# Side-chain edits in a minibinder against a fungal WSC domain protein

A lone tryptophan, next to last in its chain, is the most distinctive residue of the site examined here. It belongs to the target, a WSC domain-containing protein from Nectriaceae, which is paired with a helical minibinder of 80 residues. All structures and binding effects below come from computation, not from measurement.

Target sequence: MKISFVPLAFVAALAGFGEARNCTPKLDHCGHFLLDIGKYYSTISDELTRATKATCFKKSQINDALFSCGPNGTIKFKKYCKNGCQVGAMGKHDYCWT

Starting design: MDRVVERFLRPFFADERESPGIPRKAKIFNSAVRNLAKFMRREAPSPADRERVFRIVAERDRENGLGLDVVGELRKELAQ

Predicted starting complex, target first:
């Protein structure tokens, strides 16, 4: 598996600094987007365990999972994106490529 | 292939009027490159098709004037 921080490191070099924050209610978010905005790893792991009954997840499974966002930063697993998960424009859902 | 590649590129090259905080644009860029690379690995295009994709990406990068080496980033993702 090709797990790399190159995209994140490249983004960090271009992006400014931000505070950890909750996801936006009513919008869907990619796993990798959730990891970028806040401390979502354990929340994602717990929700994926609940939804799929697996206990271990590859980084690609986490990154390319799509979640709906609820109140107070809660998330619900929707599906894995076999073709990748694309971050959407401001105010729009993230989504799976078809 | 060309139409599908253009769909992957659209979010990256779209004009975005996000206020301060560059994180959204950078995240759109990262996910677009990751997803195009994932698509290319899955489809296993011929060498000619791969080069056509790189040409399309380079042309769109020049047209948008973003100052990013999008082809270079795509090659890095594919080389993993």

Each variant is made from the best design so far. Residues belong to the binder unless identified as the target's.

## 1. Arg7→Pro

Arg7, in helix 1, has no assignable contacts, because the starting design cannot be placed reliably on the target. With proline, predicted affinity is essentially unchanged, and the starting design is retained. Placement remains uncertain, which could mask any cost of putting proline in a helix.

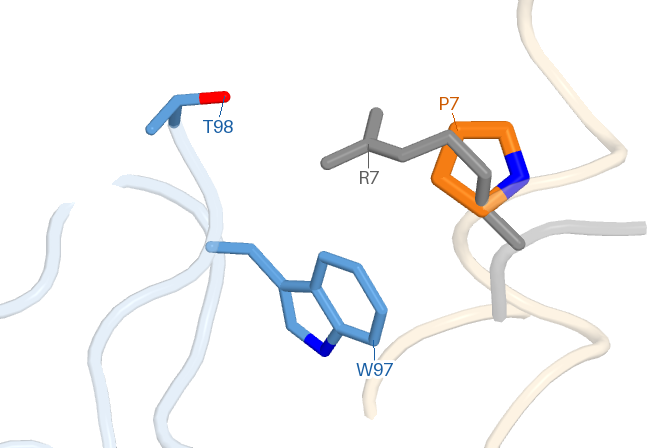
Arg7→Pro, with the old side chain in gray, the new one in orange, and target Trp97 and Thr98 in blue. These views use one predicted model apiece and draw its polar contacts as dashes; the text counts only contacts that most of the models share.

## 2. Glu18→Arg/Arg34→Lys/Glu77→Lys

Two charges are reversed, in helices 1 and 4, and one basic residue replaces another in helix 2, all at positions with unknown partners. The variant is a poorer predicted binder and is discarded. No dependable complex emerges to explain why.

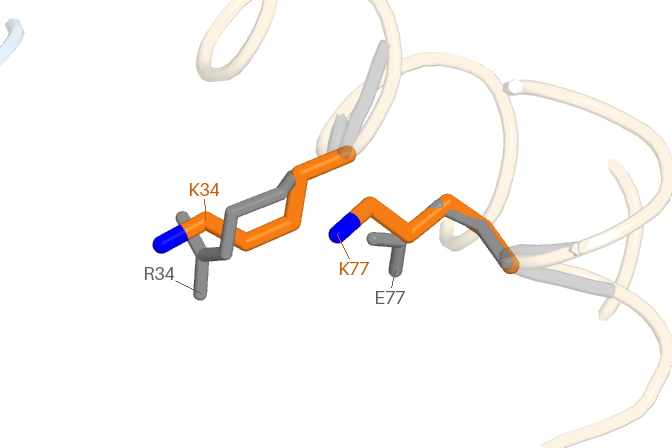
Arg34→Lys and Glu77→Lys, with no target residue near enough to draw.

## 3. Ile28→Glu/Arg41→Phe/Glu77→Lys

Ile28 and Arg41 lie in helix 2 and Glu77 in helix 4, none with established contacts. Their joint replacement is computed to be unfavorable and is dropped. The binder's position stays unresolved, so no single edit can be blamed.

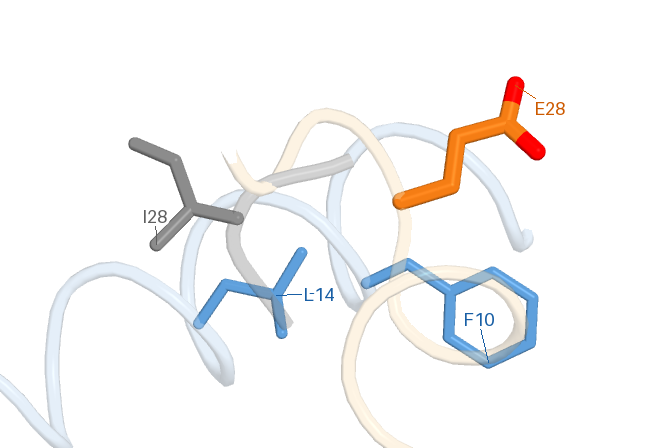
Ile28→Glu with target Phe10 and Leu14.

## 4. Ala32→Glu

An acidic side chain replaces a helix 2 alanine whose partners are likewise undefined. Predicted affinity is lower, and the starting design stands. Without a trustworthy model of the complex, the cause is unknown.

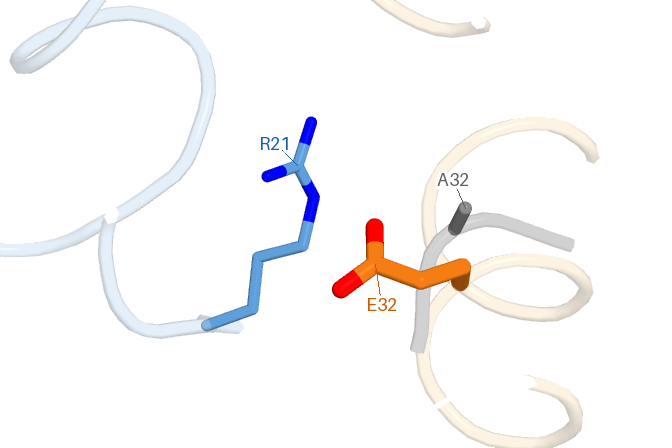
Ala32→Glu with target Arg21.

## 5. Lys27→Ala

Lys27, another helix 2 residue without defined contacts, is shortened to alanine. The edit is predicted to improve binding and is carried forward. The binder now docks in a definite orientation, with Ala27 against target Phe33 and Val87. A methyl group probably suits this hydrophobic patch better than a long, charged chain.

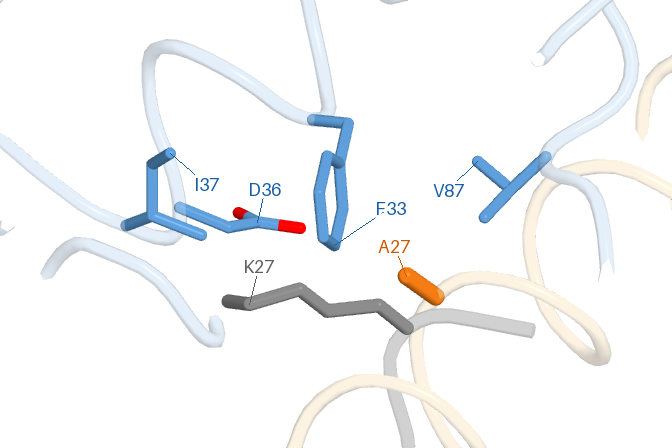
Lys27→Ala with target Phe33, Asp36, Ile37 and Val87.

## 6. Ser19→Asn/Lys38→Asn/Leu68→Met

In the loops, Ser19 grazes target Met90 and Leu68 has no lasting contact. Lys38, in helix 2, forms a salt bridge with target Asp64 and lies against target Asn83 and Gly84. Predicted affinity is lower for this variant, which is set aside. The docking becomes uncertain. Short, neutral asparagine cannot reproduce the lysine's interactions, although the loop edits may also contribute.

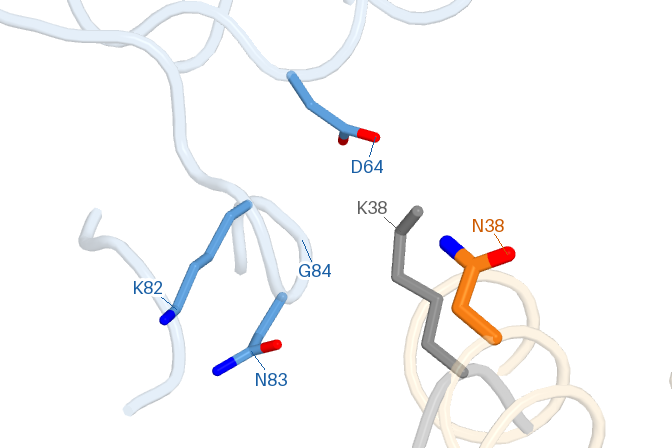
Lys38→Asn with target Asp64, Lys82, Asn83 and Gly84.

## 7. Ser31→Gln

Ser31, in helix 2, rests against target Gln86 and hydrogen-bonds both to it and to the backbone of target Val87. Glutamine is computed to be strongly unfavorable, so serine stays. The binder loses its defined placement. A hydroxyl that reaches the target's backbone implies a close approach, probably too close for a longer amide.

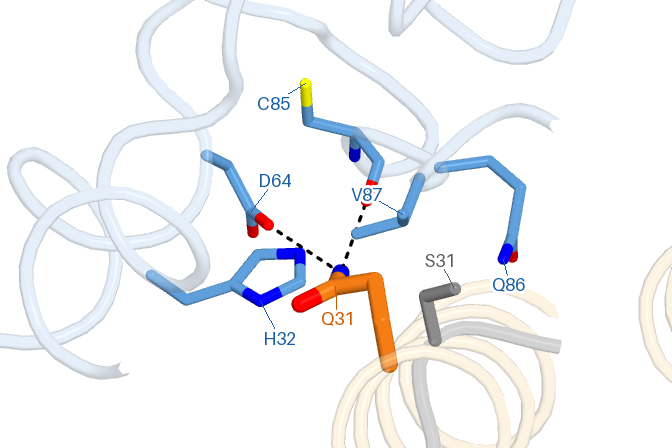
Ser31→Gln with target His32, Cys85, Gln86 and Val87.

## 8. Ala26→Leu/Ser31→Asn/Asn35→Asp

Along helix 2, Ala26 has no persistent partner, while Ser31 bonds to target Gln86 and Val87. Asn35 sits on target Gly84 and hydrogen-bonds to the target's Gln86 and Cys85 backbone. The combination is predicted to impair binding severely and is rejected. No reliable complex remains. Crowding at position 31 is plausible, as is the loss of a hydrogen-bond donor at position 35.

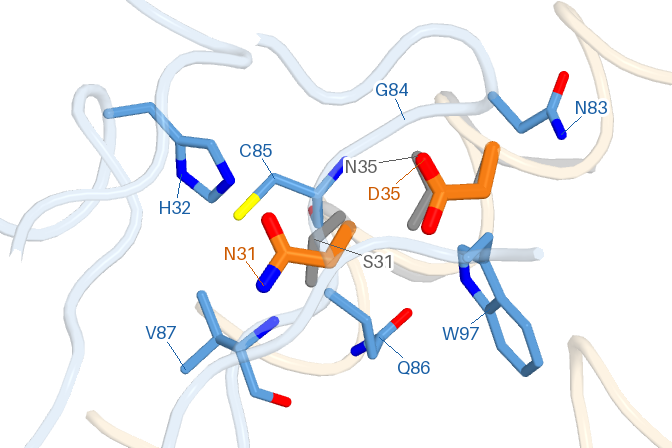
Ser31→Asn and Asn35→Asp with target Gly84, Cys85, Gln86 and Val87.

## 9. Asn35→Pro/Leu68→Val/Lys76→Glu

Asn35 bonds to target Cys85 and Gln86, whereas Leu68 in a loop and Lys76 in helix 4 make no consistent contact. This variant is a much poorer predicted binder and is not kept. Its orientation is indeterminate. Proline is the likeliest cause, since it removes the amide and can distort helix 2, but it is not tested alone.

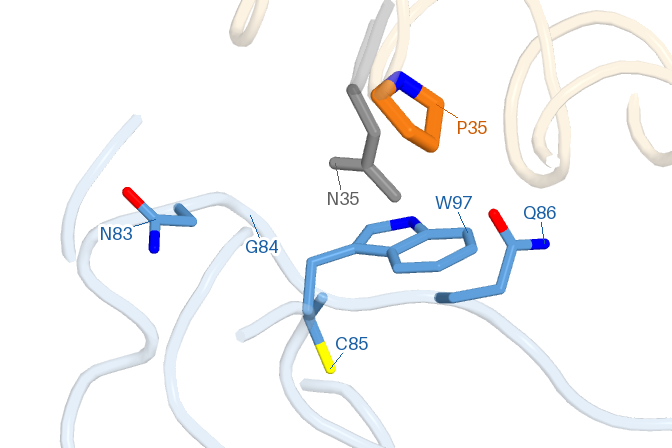
Asn35→Pro with target Gly84, Cys85, Gln86 and Trp97.

## 10. Phe8→Met

Phe8, in helix 1, lies against target Trp97. With methionine, predicted affinity is much higher, making this the best design so far. Met8 keeps the same partner, and Pro11 now meets that tryptophan too. The flexible thioether may fit the indole more closely than a rigid phenyl ring, letting the helix settle against it.

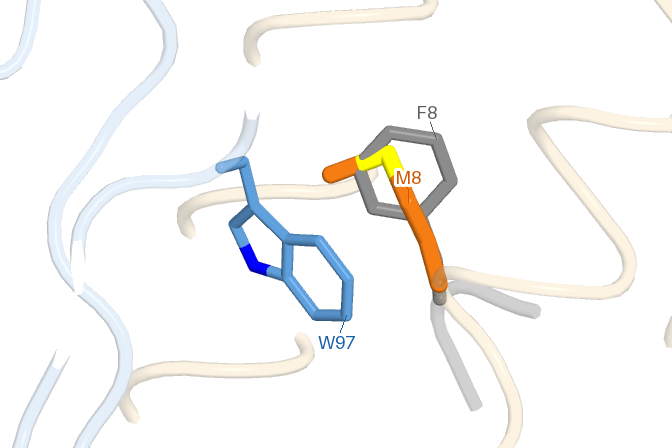
Phe8→Met with target Trp97.

## 11. Ala32→Ile

Ala32, in helix 2, only brushes target Gln86. Enlarging it to isoleucine is computed to be highly unfavorable, and alanine is retained. Ile32 makes the same marginal contact, but the binder moves. Pro23 reaches target Ala13, Ile22 leaves target Arg21, and hydrogen bonds are lost from Ser31 to target Gln86 and from Arg34 to target His32. In this background, the branched side chain apparently displaces the binder without adding packing of its own.

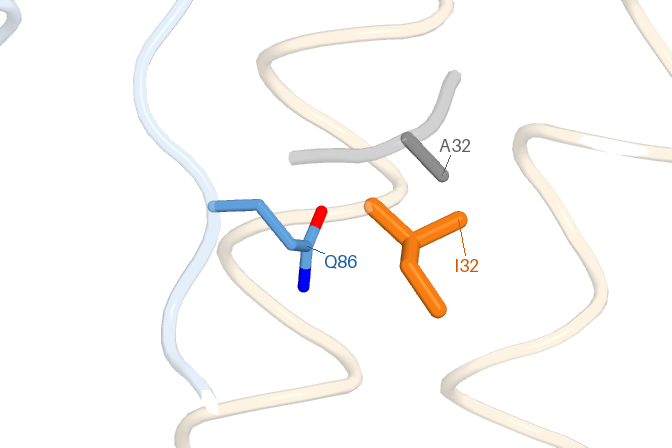
Ala32→Ile with target Gln86.

## 12. Arg42→Gln

Arg42, late in helix 2, makes glancing contact with target Asn83. The edit is computed to be roughly neutral and is not adopted. Gln42 touches the same residue just as lightly. Arg34 loses its hydrogen bond to target His32 and Lys38 its salt bridge to target Asp64, suggesting that neither interaction is decisive here.

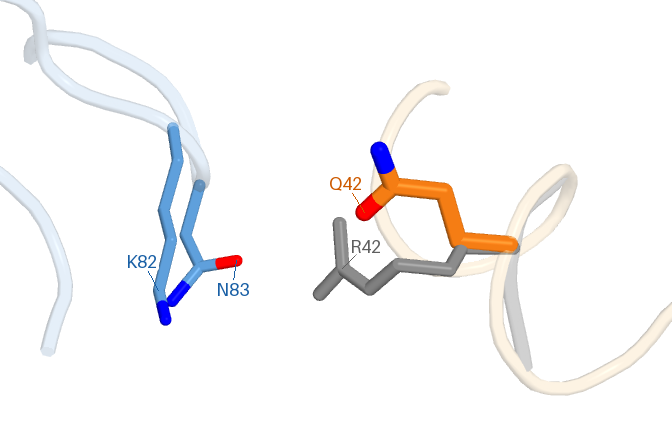
Arg42→Gln with target Lys82 and Asn83.

## 13. Ala32→Ile/Arg34→Tyr

In helix 2, Ala32 skims target Gln86, and Arg34 leans on target His32 and hydrogen-bonds to it. Predicted affinity is far lower with both replaced, and the variant is discarded. The complex is too uncertain to interpret, though the result resembles that of Ala32→Ile alone.

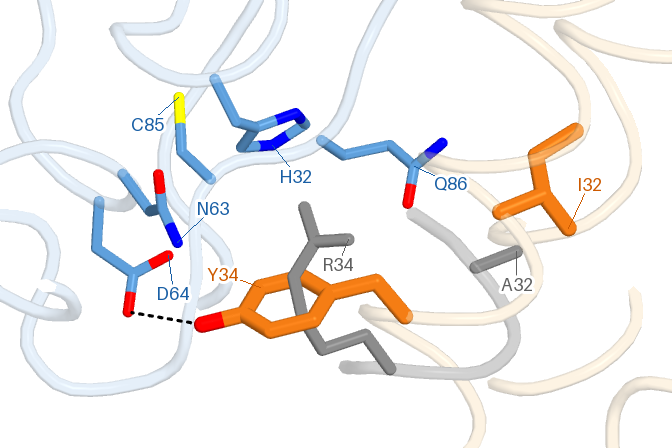
Ala32→Ile and Arg34→Tyr with target His32, Asp64 and Gln86.

## 14. Ala32→Ile/Arg34→Tyr/Leu66→Phe

The same two positions, facing target Gln86 and His32, change alongside Leu66, a loop residue with no stable target contact. The set is predicted to impair binding greatly and is dropped. Tyr34 meets target Asp64 and hydrogen-bonds to it, while Ile32 remains marginal and Phe66 finds no partner. The binder shifts, separating Ile22, Arg24 and Ala27 from target Arg21, Ala89 and Val87, respectively. These losses may outweigh the new bond.

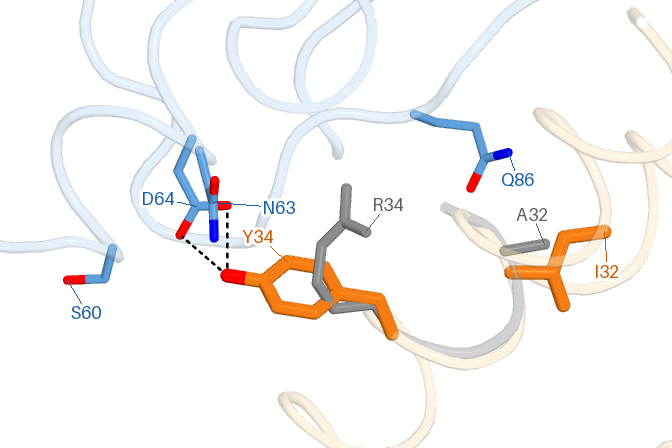
Ala32→Ile and Arg34→Tyr with target Ser60, Asn63, Asp64 and Gln86.

## 15. Ala32→Ile/Arg42→Gln

These helix 2 residues lightly touch target Gln86 and Asn83, respectively. The variant is a far poorer predicted binder, leaving the best design so far unchanged. Both new side chains make only faint contact. In the displaced complex, Ala26 and Phe29 reach target Phe10 and Val6, but Ile22 leaves target Arg21 and Arg34 loses its bond to target His32. The single edits point to isoleucine as the main cause.

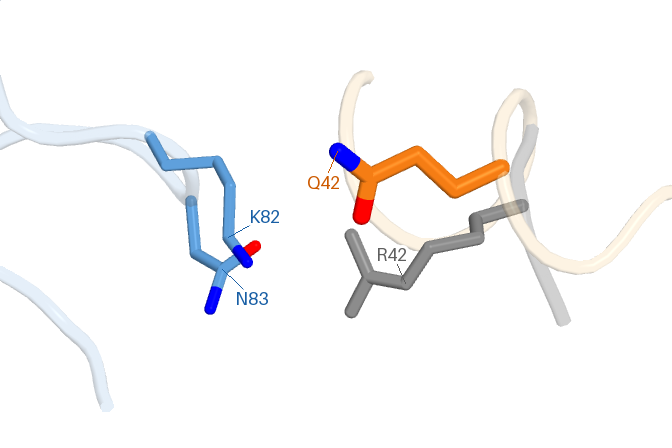
Arg42→Gln with target Lys82 and Asn83.

## 16. Pro11→His/Pro23→Glu

Pro11, in helix 1, rests on target Gln86 and Trp97, while Pro23, early in helix 2, has no regular partner. Replacing both is computed to be favorable, and both edits are kept. His11 stays against target Trp97, and Glu23 forms a salt bridge with target Arg21.

As the binder repositions, Asp15 meets target Ala89, Glu18 pairs with target Lys92, and Ser19 hydrogen-bonds to the backbone of target Met90. Glu16 releases target Ala89 and Met90, and Ile22 releases target Arg21. The gain may reflect charge pairing or the removal of helical prolines, and cannot be assigned to either edit.

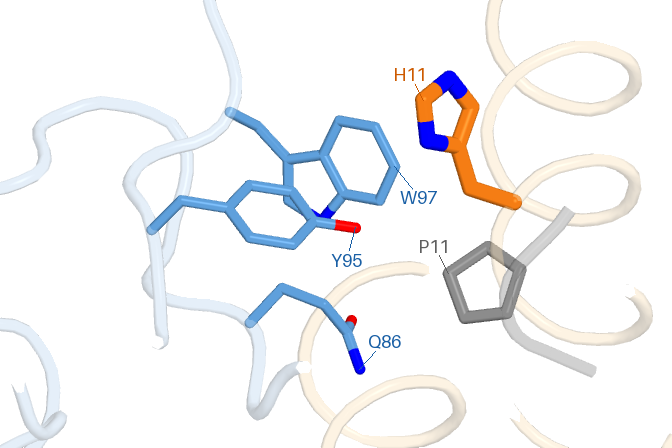
Pro11→His with target Gln86, Tyr95 and Trp97.

## 17. Glu23→Gly/Ser31→Asn

In helix 2, Glu23 pairs with target Arg21. Ser31 now lies on target Val87 and hydrogen-bonds to target His32 and the backbone of target Cys85 and Val87. Predicted affinity is much lower after the edits, so neither is retained. The binder no longer docks reliably. Glycine forfeits the salt bridge, and asparagine may again be too large for position 31.

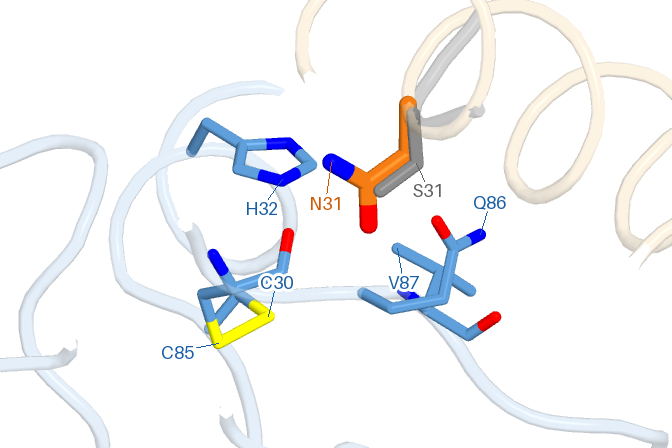
Ser31→Asn with target His32, Cys85, Gln86 and Val87.

## 18. Ile22→Ala/Ile28→Ala

Of these helix 2 isoleucines, Ile22 has no sustained contact, while Ile28 covers target Val87 and Gly88 and makes a backbone hydrogen bond to target Gln86. Truncating both is predicted to impair binding sharply, and the isoleucines stay. Ala28 loses only the contact with target Gly88. Arg24 and Ala27 gain packing against target Ala89 and Val87, but Ser31 trades its bonds to target His32 and Cys85 for one to target Gln86 and stops resting on target Val87. Reduced hydrophobic bulk may loosen the interface or the binder's own fold.

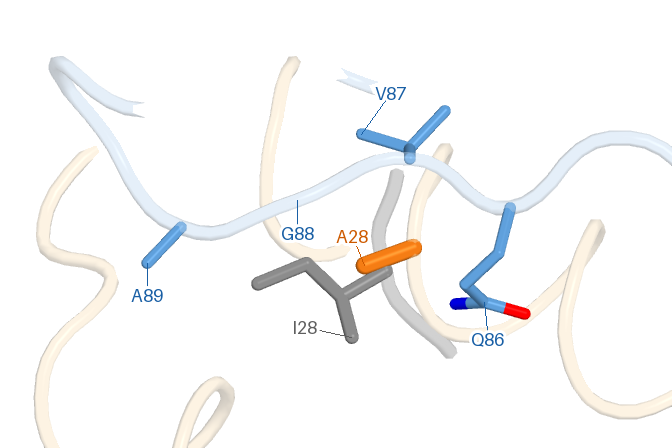
Ile28→Ala with target Gln86, Val87, Gly88 and Ala89.

## 19. Lys25→Gln/Ala32→Ile/Arg34→Tyr

Within helix 2, Lys25 lacks a steady partner, Ala32 grazes target Gln86, and Arg34 lies against target His32. The variant is a better predicted binder and is adopted. Gln25 contacts target Phe10, Ile32 now packs against target Gln86, and Tyr34 rests on target Asp64 and hydrogen-bonds to it. Asp15 gains a hydrogen bond to target Tyr95 and Leu68 reaches target Phe10, while Arg7 leaves target Trp97.

The edits at positions 32 and 34 are computed to be very unfavorable in variant 13, so context evidently matters. Gln25, the inherited His11 and Glu23, or their combination may position the helix to accommodate them.

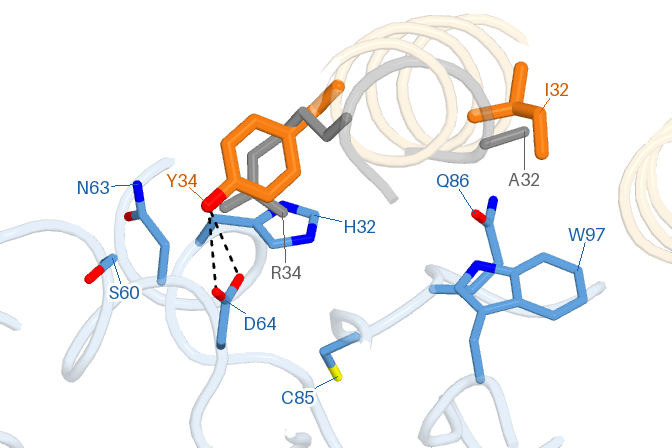
Ala32→Ile and Arg34→Tyr with target His32, Asp64, Gln86 and Trp97.

## What the target asks of a binder

Variant 19 is the best design overall, with a confidently modelled interface and far higher predicted affinity than the start. It carries Phe8→Met/Pro11→His/Pro23→Glu/Lys25→Gln/Lys27→Ala/Ala32→Ile/Arg34→Tyr.

Final design: MDRVVERMLRHFFADERESPGIERQAAIFNSIVYNLAKFMRREAPSPADRERVFRIVAERDRENGLGLDVVGELRKELAQ

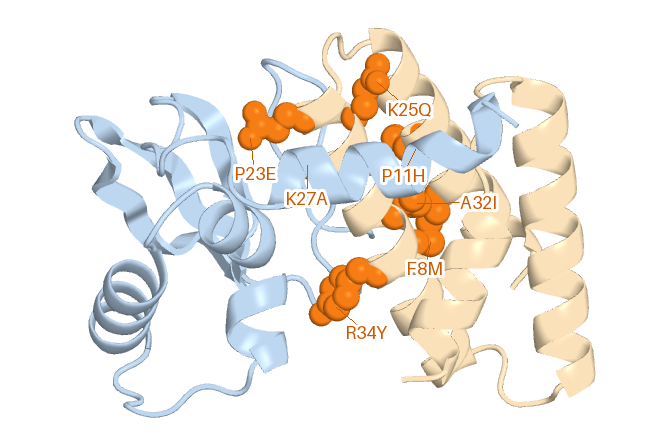
The final complex, with the target in pale blue, the binder in pale orange, and side chains that differ from the start as orange spheres.

The predictions favor a helix 2 that lies close along the target loop from Asn83 to Gly88. This calls for small side chains at two positions: alanine at 27, against target Phe33, and serine at 31, bonding to the target's backbone. Hydrophobic Ile28 and the amide of Asn35 engage the same loop, although their support comes only from combined edits. On helix 1, flexible methionine at position 8 is strongly preferred to phenylalanine against target Trp97, with His11 alongside.

Around this core, the favored design matches charges, pairing Glu18, Glu23, Arg24 and Lys38 with target Lys92, Arg21, Asp94 and Asp64, respectively. It also surrounds target Phe10 with uncharged residues at positions 22, 25, 26, 29 and 68.

The predictions disfavor lysine at 27, larger amides at 31, and variants that replace Asn35 or shorten both Ile22 and Ile28. Isoleucine at 32 and tyrosine at 34 are conditional choices, favored only in the company of His11, Glu23 and Gln25.